Nanobody designs against a Plasmodiidae Roadblock/LC7 protein

The target was a putative Roadblock/LC7 domain-containing protein from Plasmodiidae.

Target sequence: MAGSSSEISESLNGWMNNNSSIVSYVLINADGIPLKYNEDVTYEHAVKQASLFSDLLTKTKKCVKELLPQENEFISNLRIRTKKETEYILCNHGDYSLITHQNCKDMQHKKKKIKT

Starting nanobody, numbered sequentially rather than by an antibody scheme: EVQLVESGGGVVQPGGSLRLSCAASGFTLGHEFMYWYRQAAGIERELIASIFLGVFIYYVDSVKGRFTISRDNSENTMYLQMNSLRAEDTGLYYCAKGNDISGFLAPSAEDIDYWGQGTLVTVSS

Predicted complex (target, then binder):
């Protein structure tokens, strides 16, 4: 991790700069330890998010495995939308999980016209 | 204007290799969620690989261990190295750009902002 640490930070900050709806991010390792987060996030808040979402991911993996037993691999992409049109998204991949907090309202002008 | 241009498709024997390229313009590829899809005749497009930040990489089971997704930020280009090709890998291969993290590993077609034109891969028996 140390060898690519600054490259990951630059990429995450670039991603945030290009996507104004993104309020914050927390990158965590497999042990639930926050590795990177944007400047507006305190260490205490990053740890809290990491702990809560790591527990949620574990329970969600168990639920999905019980509901869909024929799936041999589980890859988690959890989306939680609040009543205020904000959302948390947890993506898990290998040794890393990325937690994002974003505003759904800011995306309305980019929303596709869905007429189904 | 966003454009995605695939290249590198062709005819290859089973067990052979091909390297597909997806050249992007109008955005920075390394800052976005990028995907490879394929479409066999009579079937809907299927996701086969995903990449974000060079750290989040996903493959469907049928290509895992045989295909490698990568990118070159200096060329603003994504690649798909396809090894040990099989007849069932025949199809039209598309690169795609997602709109945000919501479509990260398993986006629906509605989560894709832009598609390339596709490049044809034929694995002859």
């Amino acid at each position: 991790m140390a060898g690519s640490s600054s490259e990951i930070s630059e990429s995450l900050n670039g991603w945030m700069n290009n996507n104004s709806s993104i309020v914050s991010y927390v990158l965590i390792n497999a042990d639930g330890i926050p590795l990177k987060y944007n400047e507006d996030v305190t260490y205490e808040h990053a740890v809290k998010q990491a702990s809560l979402f790591s527990d949620l991911l574990t329970k969600t993996k168990k639920c999905v495995k019980e509901l869909l037993p024929q799936e041999n691999e589980f890859i988690s992409n959890l989306r939680i939308r609040t009543k205020k049109e904000t959302e948390y998204i947890l993506c898990n991949h290998g040794d890393y999980s990325l937690i994002t907090h974003q505003n759904c309202k800011d995306m309305q002008h980019k929303k596709k016209k869905i007429k189904t | 204007e966003v454009q995605l241009v695939e290249s590198g498709g062709g005819v290859v024997q089973p067990g052979g290799s091909l390297r597909l390229s997806c050249a992007a313009s109008g955005f920075t590829l390394g800052h976005e969620f990028m995907y490879w899809y394929r479409q066999a005749a009579g079937i809907e497009r299927e996701l086969i690989a995903s990449i974000f930040l060079g750290v989040f990489i996903y493959y469907v089971d049928s290509v895992k261990g045989r295909f490698t997704i990568s990118r070159d930020n200096s060329e603003n280009t994504m690649y798909l190295q396809m090894n040990s090709l099989r007849a069932e890998d025949t199809g039209l291969y598309y690169c795609a750009k997602g709109n945000d993290i919501s479509g990260f590993l398993a986006p629906s077609a509605e989560d894709i902002d832009y598609w390339g034109q596709g490049t044809l891969v034929t694995v002859s028996s």

Every structure and every effect on binding described here was computed, not measured.

1. L105P, in CDR3, was predicted to stabilize the complex and became the baseline. Leucine and proline both only grazed target S76, but the neighbouring binder residue F104 gained a backbone hydrogen bond to target N77. Because the proline ring restricts the backbone, it probably held the loop in a shape suited to that bond.

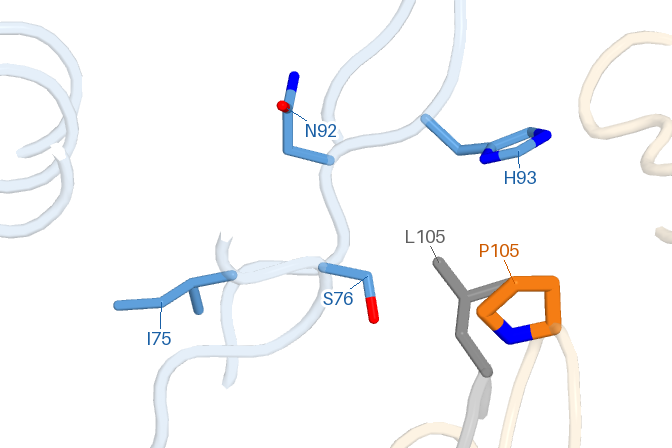
L105P near target I75, S76, N92 and H93, with the old side chain gray, the new one orange and target residues blue. The close-ups each come from a single predicted structure, whose polar contacts are dashed; some don't hold up in repeat predictions, and the text doesn't count them.

2. With P105G, predicted affinity fell. The light touch on target S76 disappeared, and glycine found no lasting partner. Glycine allows the most backbone freedom of any residue, so the result suggested that stiffness was useful at this point in CDR3. The baseline kept proline.

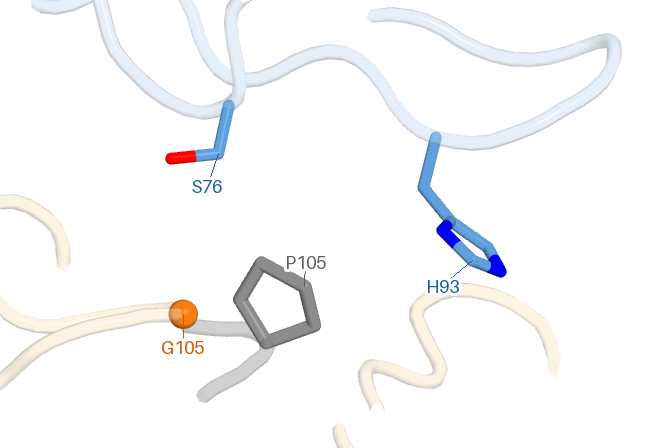
P105G beside target S76 and H93.

3. E32T, in CDR1, gave a better predicted binder and was carried forward. Glutamate had brushed target N18, whereas threonine made no consistent contact. Elsewhere, binder F52 settled against target L98 and binder I101 against target T100. The benefit seemed indirect: removing a long, charged side chain from the rim may have let the other loops sit closer.

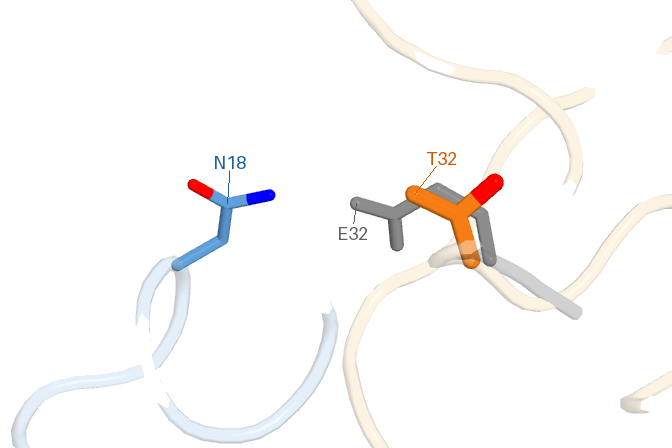
E32T with target N18.

4. I101V, in CDR3, left predicted affinity essentially unchanged, and isoleucine stayed. Valine kept the packing against target W15, I89 and T100 but lacked the backbone hydrogen bond to target N77. Binder S102 gained contact with target I89, while binder H31 lost its packing against target S11. A branched hydrophobic residue one carbon smaller apparently served this patch about as well.

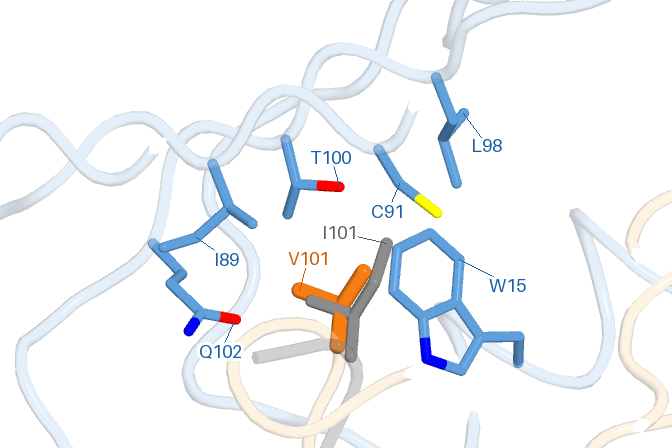
I101V among target W15, I89, C91, L98 and T100.

5. The predicted effect of N99T, also in CDR3, was neutral, and it was not adopted. Asparagine had skimmed target W15, N18 and N19; threonine skimmed target N19 and K110. Binder R71 gained a hydrogen bond to target S11 as binder H31 ceased to rest on it. Neither small polar residue engaged the target firmly, which may explain the tolerance.

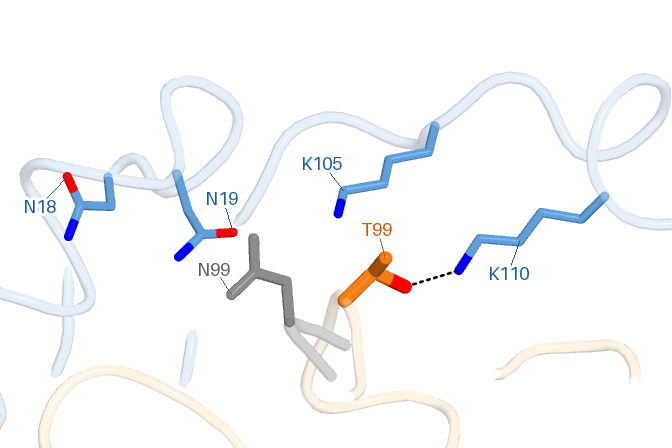
N99T near target N18, N19, K105 and K110.

6. With F56L, in CDR2, the modelled interaction got stronger, and this design became the baseline. Phenylalanine had spread across target L27, C91, H93, Y96, S97 and L98, while leucine lay against just Y96 and L98. Binder H31 moved from target S11 to target E10, adding a hydrogen bond there, and binder R71 bonded to target S11. Hydrogen bonds from the binder's I57 backbone to target H93 and from its S102 to target R79 were lost. The smaller residue may have allowed better seating against the target helix despite touching less itself.

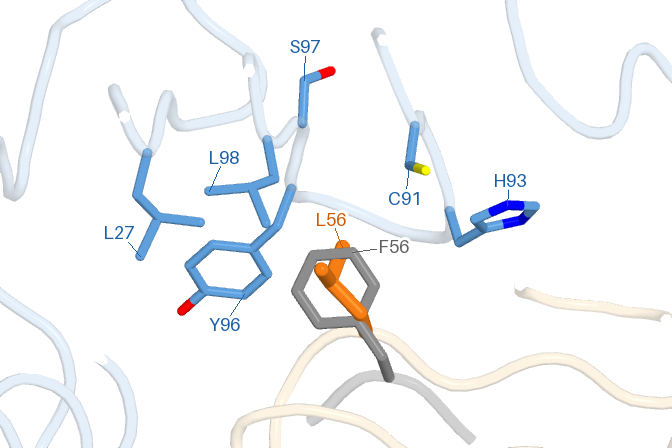
F56L among target L27, C91, H93, Y96, S97 and L98.

7. F33M+G103Y+A106G made no appreciable difference to predicted affinity, so the baseline stood. In CDR1, methionine only grazed target W15, on which phenylalanine had rested. In CDR3, the new tyrosine just reached target N77, and position 106 remained without a steady partner. Binder L53 gained packing against target L98. The replacements could each have been neutral, or their effects could have cancelled.

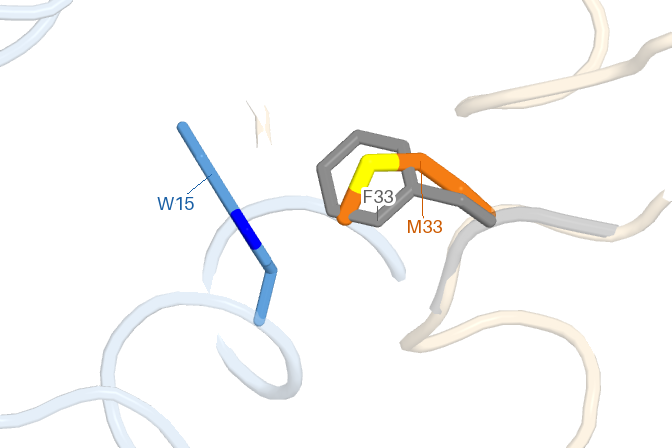
F33M beside target W15.

8. G30R+L56F+P105G was predicted to destabilize the complex greatly and was set aside. The binder shifted, and its position 30 traded a backbone hydrogen bond to target S11 for a salt bridge with target E10. Binder F56 met target L27 and Y96, while G105 made only glancing contacts where proline had rested on target S76 and H93. Binder H31 left target E10, and binder F52 left target W15. New polar contacts, including a salt bridge from binder R71 to target E7, did not compensate. The phenylalanine and glycine had each been less favorable earlier and plausibly contributed; the effect of G30R was not isolated.

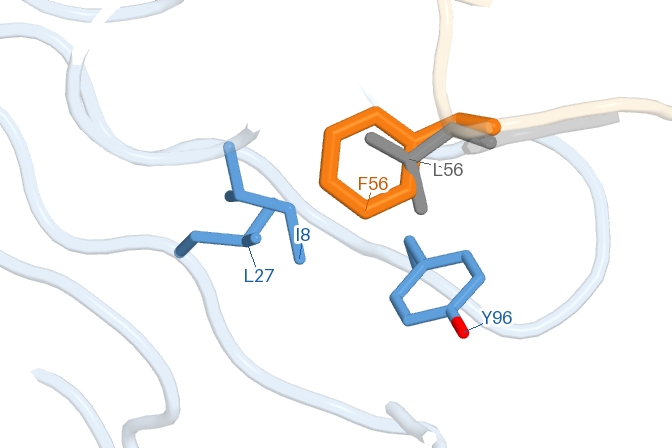
L56F near target I8, L27 and Y96, with the old binder laid onto the new pose.

9. L53F, in CDR2, produced a much poorer predicted binder, and leucine was retained. Leucine had fitted against S11 and L12 on the target helix. Phenylalanine kept target L12 but exchanged S11 for I8 and L27. Binder F52 also reached target L12, binder F104 reached target C91, and binder N99 hydrogen-bonded to target N19. These gains did not explain the loss, though the ring may have been too bulky to sit comfortably.

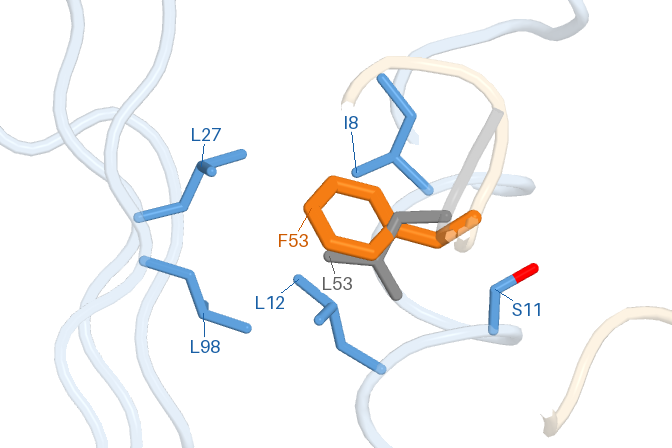
L53F among target I8, S11, L12, L27 and L98.

10. Predicted affinity fell sharply with P105T, which was not kept. Proline had lain against target S76 and H93; threonine stayed on S76 and hydrogen-bonded to its backbone, but the pose changed. Binder F52 moved from target W15 and L98 to H93, which binder S50 also engaged. Binder L53 reached target W15, and binder H31 lost packing against target E10. The new bond seemed a poor substitute for proline's control of loop shape.

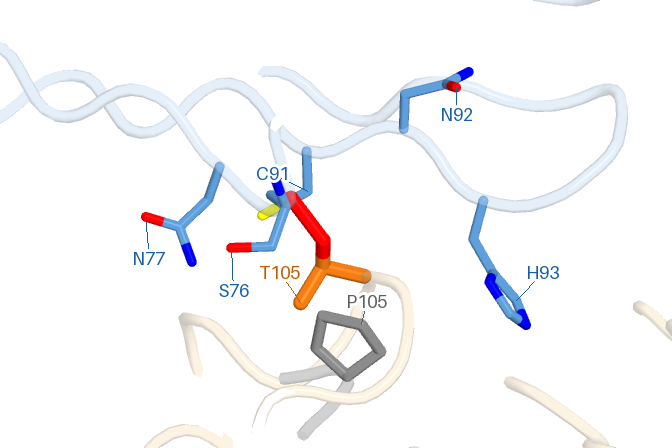
P105T near target S76, N77, C91, N92 and H93.

11. F52M, in CDR2, had a negative predicted effect, so phenylalanine remained. Its ring had spanned target W15 and L98, whereas methionine lay against target C91 and L98. Nearby contacts rearranged: binder L53 left target S11 and L12 for W15, binder V55 left target Y96 for L27, and the binder's I57 backbone bonded to target H93. A flat aromatic side chain against the tryptophan probably helped position the whole loop.

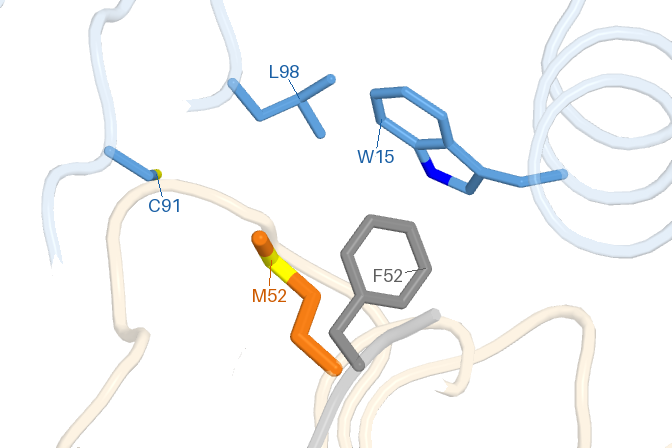
F52M beside target W15, C91 and L98.

12. Predicted affinity rose with F33M+Y58R+E110D, and all three replacements entered the baseline. Methionine loosened the contact with target W15, arginine only brushed target H93 as tyrosine had, and neither acid at binder position 110 held the target. The visible gain lay at binder D100, which hydrogen-bonded to target Q102 and lay against target K105 in a salt bridge. An indirect adjustment of CDR3 was plausible, but no single replacement could be credited.

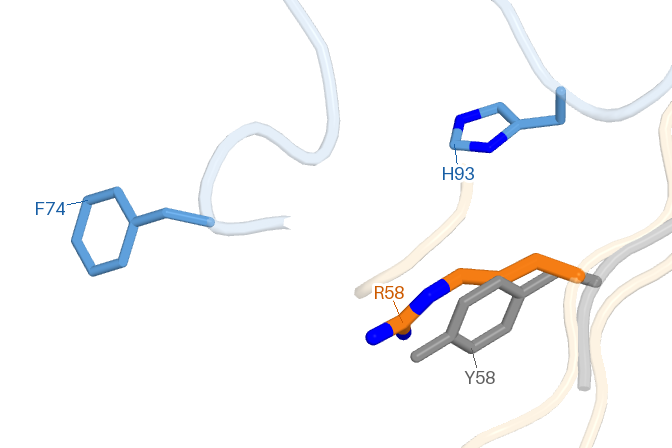
Y58R near target F74 and H93.

13. With G54D+V55G+G103N, the modelled interaction got far weaker, and the baseline was unchanged. Binder V55 had rested between target I8 and Y96, while binder G54 had no regular contact and G103 grazed target N77. The variant could not be placed reliably, leaving its contacts unknown. Removing a hydrophobic side chain and adding a charge next to it may have disrupted CDR2, although the CDR3 replacement could also have mattered.

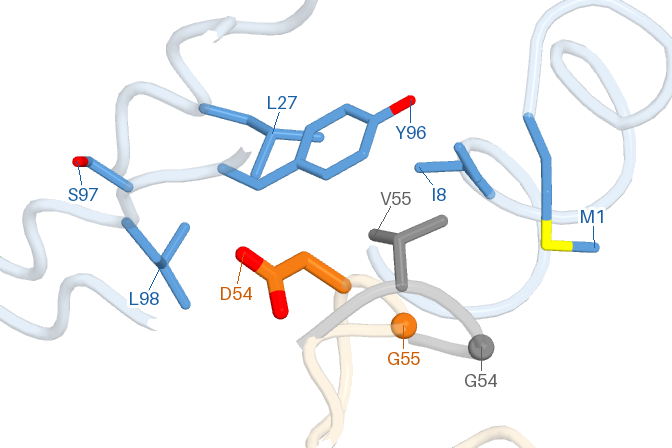
V55G and G54D near target I8, L27, Y96 and L98, with the variant laid onto the earlier design's pose.

14. F52P+N99I+I101L had a strongly negative predicted effect and was dropped. In the baseline, binder F52 covered target W15 and L98, binder I101 nestled among target W15, I89, C91, L98 and T100, and binder N99 skimmed target N19 and K105. No trustworthy arrangement emerged for the variant. Losing the aromatic ring was a likely contributor, given design 11, but the three effects could not be separated.

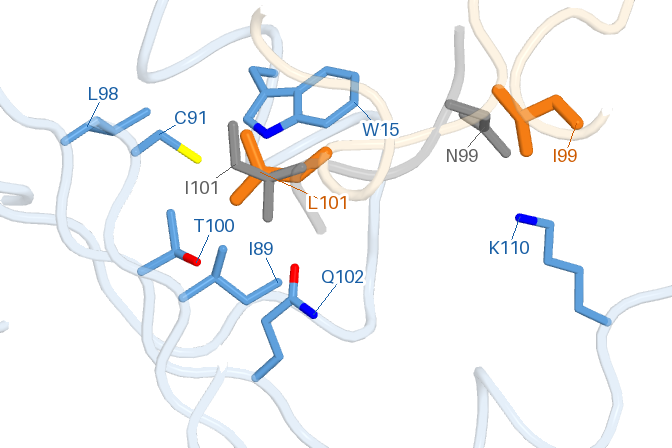
I101L and N99I near target W15, I89, C91, L98, T100 and K110.

15. L53F, now on the baseline from design 12, was predicted to destabilize the complex and was not carried forward. Contact again moved from target S11 and L12 to I8, L12 and L27. Binder H31 gained packing against target S11 and a hydrogen bond to target N18, and binder F52 reached target L12, but binder I101 lost target L98. The penalty was smaller than in design 9, yet both backgrounds suggested that leucine fitted the helix better.

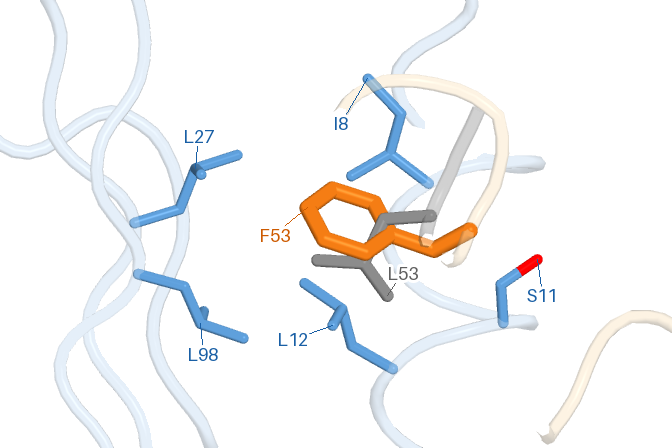
L53F with target I8, S11, L12, L27 and L98.

Design 12 was the best overall, a far better predicted binder than the start, with a confidently modelled interface. It carried E32T+F33M+F56L+Y58R+L105P+E110D.

Final sequence: EVQLVESGGGVVQPGGSLRLSCAASGFTLGHTMMYWYRQAAGIERELIASIFLGVLIRYVDSVKGRFTISRDNSENTMYLQMNSLRAEDTGLYYCAKGNDISGFPAPSADDIDYWGQGTLVTVSS

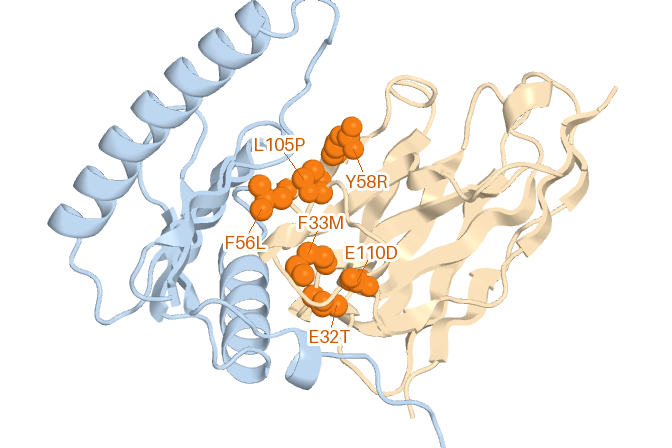
The final complex, with the target pale blue, the binder pale orange and side chains that differ from the start as orange spheres.

The predictions favored well-fitted hydrophobic side chains across the target's helix and strands. In CDR2, that meant aromatic F52 against target W15 and L98, aliphatic L53 against target S11 and L12, and L56 against target Y96 and L98, with binder V55 alongside. In CDR3, they favored isoleucine or valine at position 101, facing target W15, I89 and T100, and a rigid proline at 105, beside target S76 and H93.

Polar contacts surrounded this core, although none was tested alone. Binder G30, H31, R71 and N73 hydrogen-bonded to the target helix, and binder S102 and F104 to target N77. Salt bridges joined binder K64 to target E73 and binder D100 to target K105.

The predictions argued against phenylalanine at binder positions 53 and 56, methionine at 52, and glycine or threonine at 105, as well as the combinations that removed V55 or put proline at 52. Fit and loop shape appeared to count for more than how much of the target a side chain touched.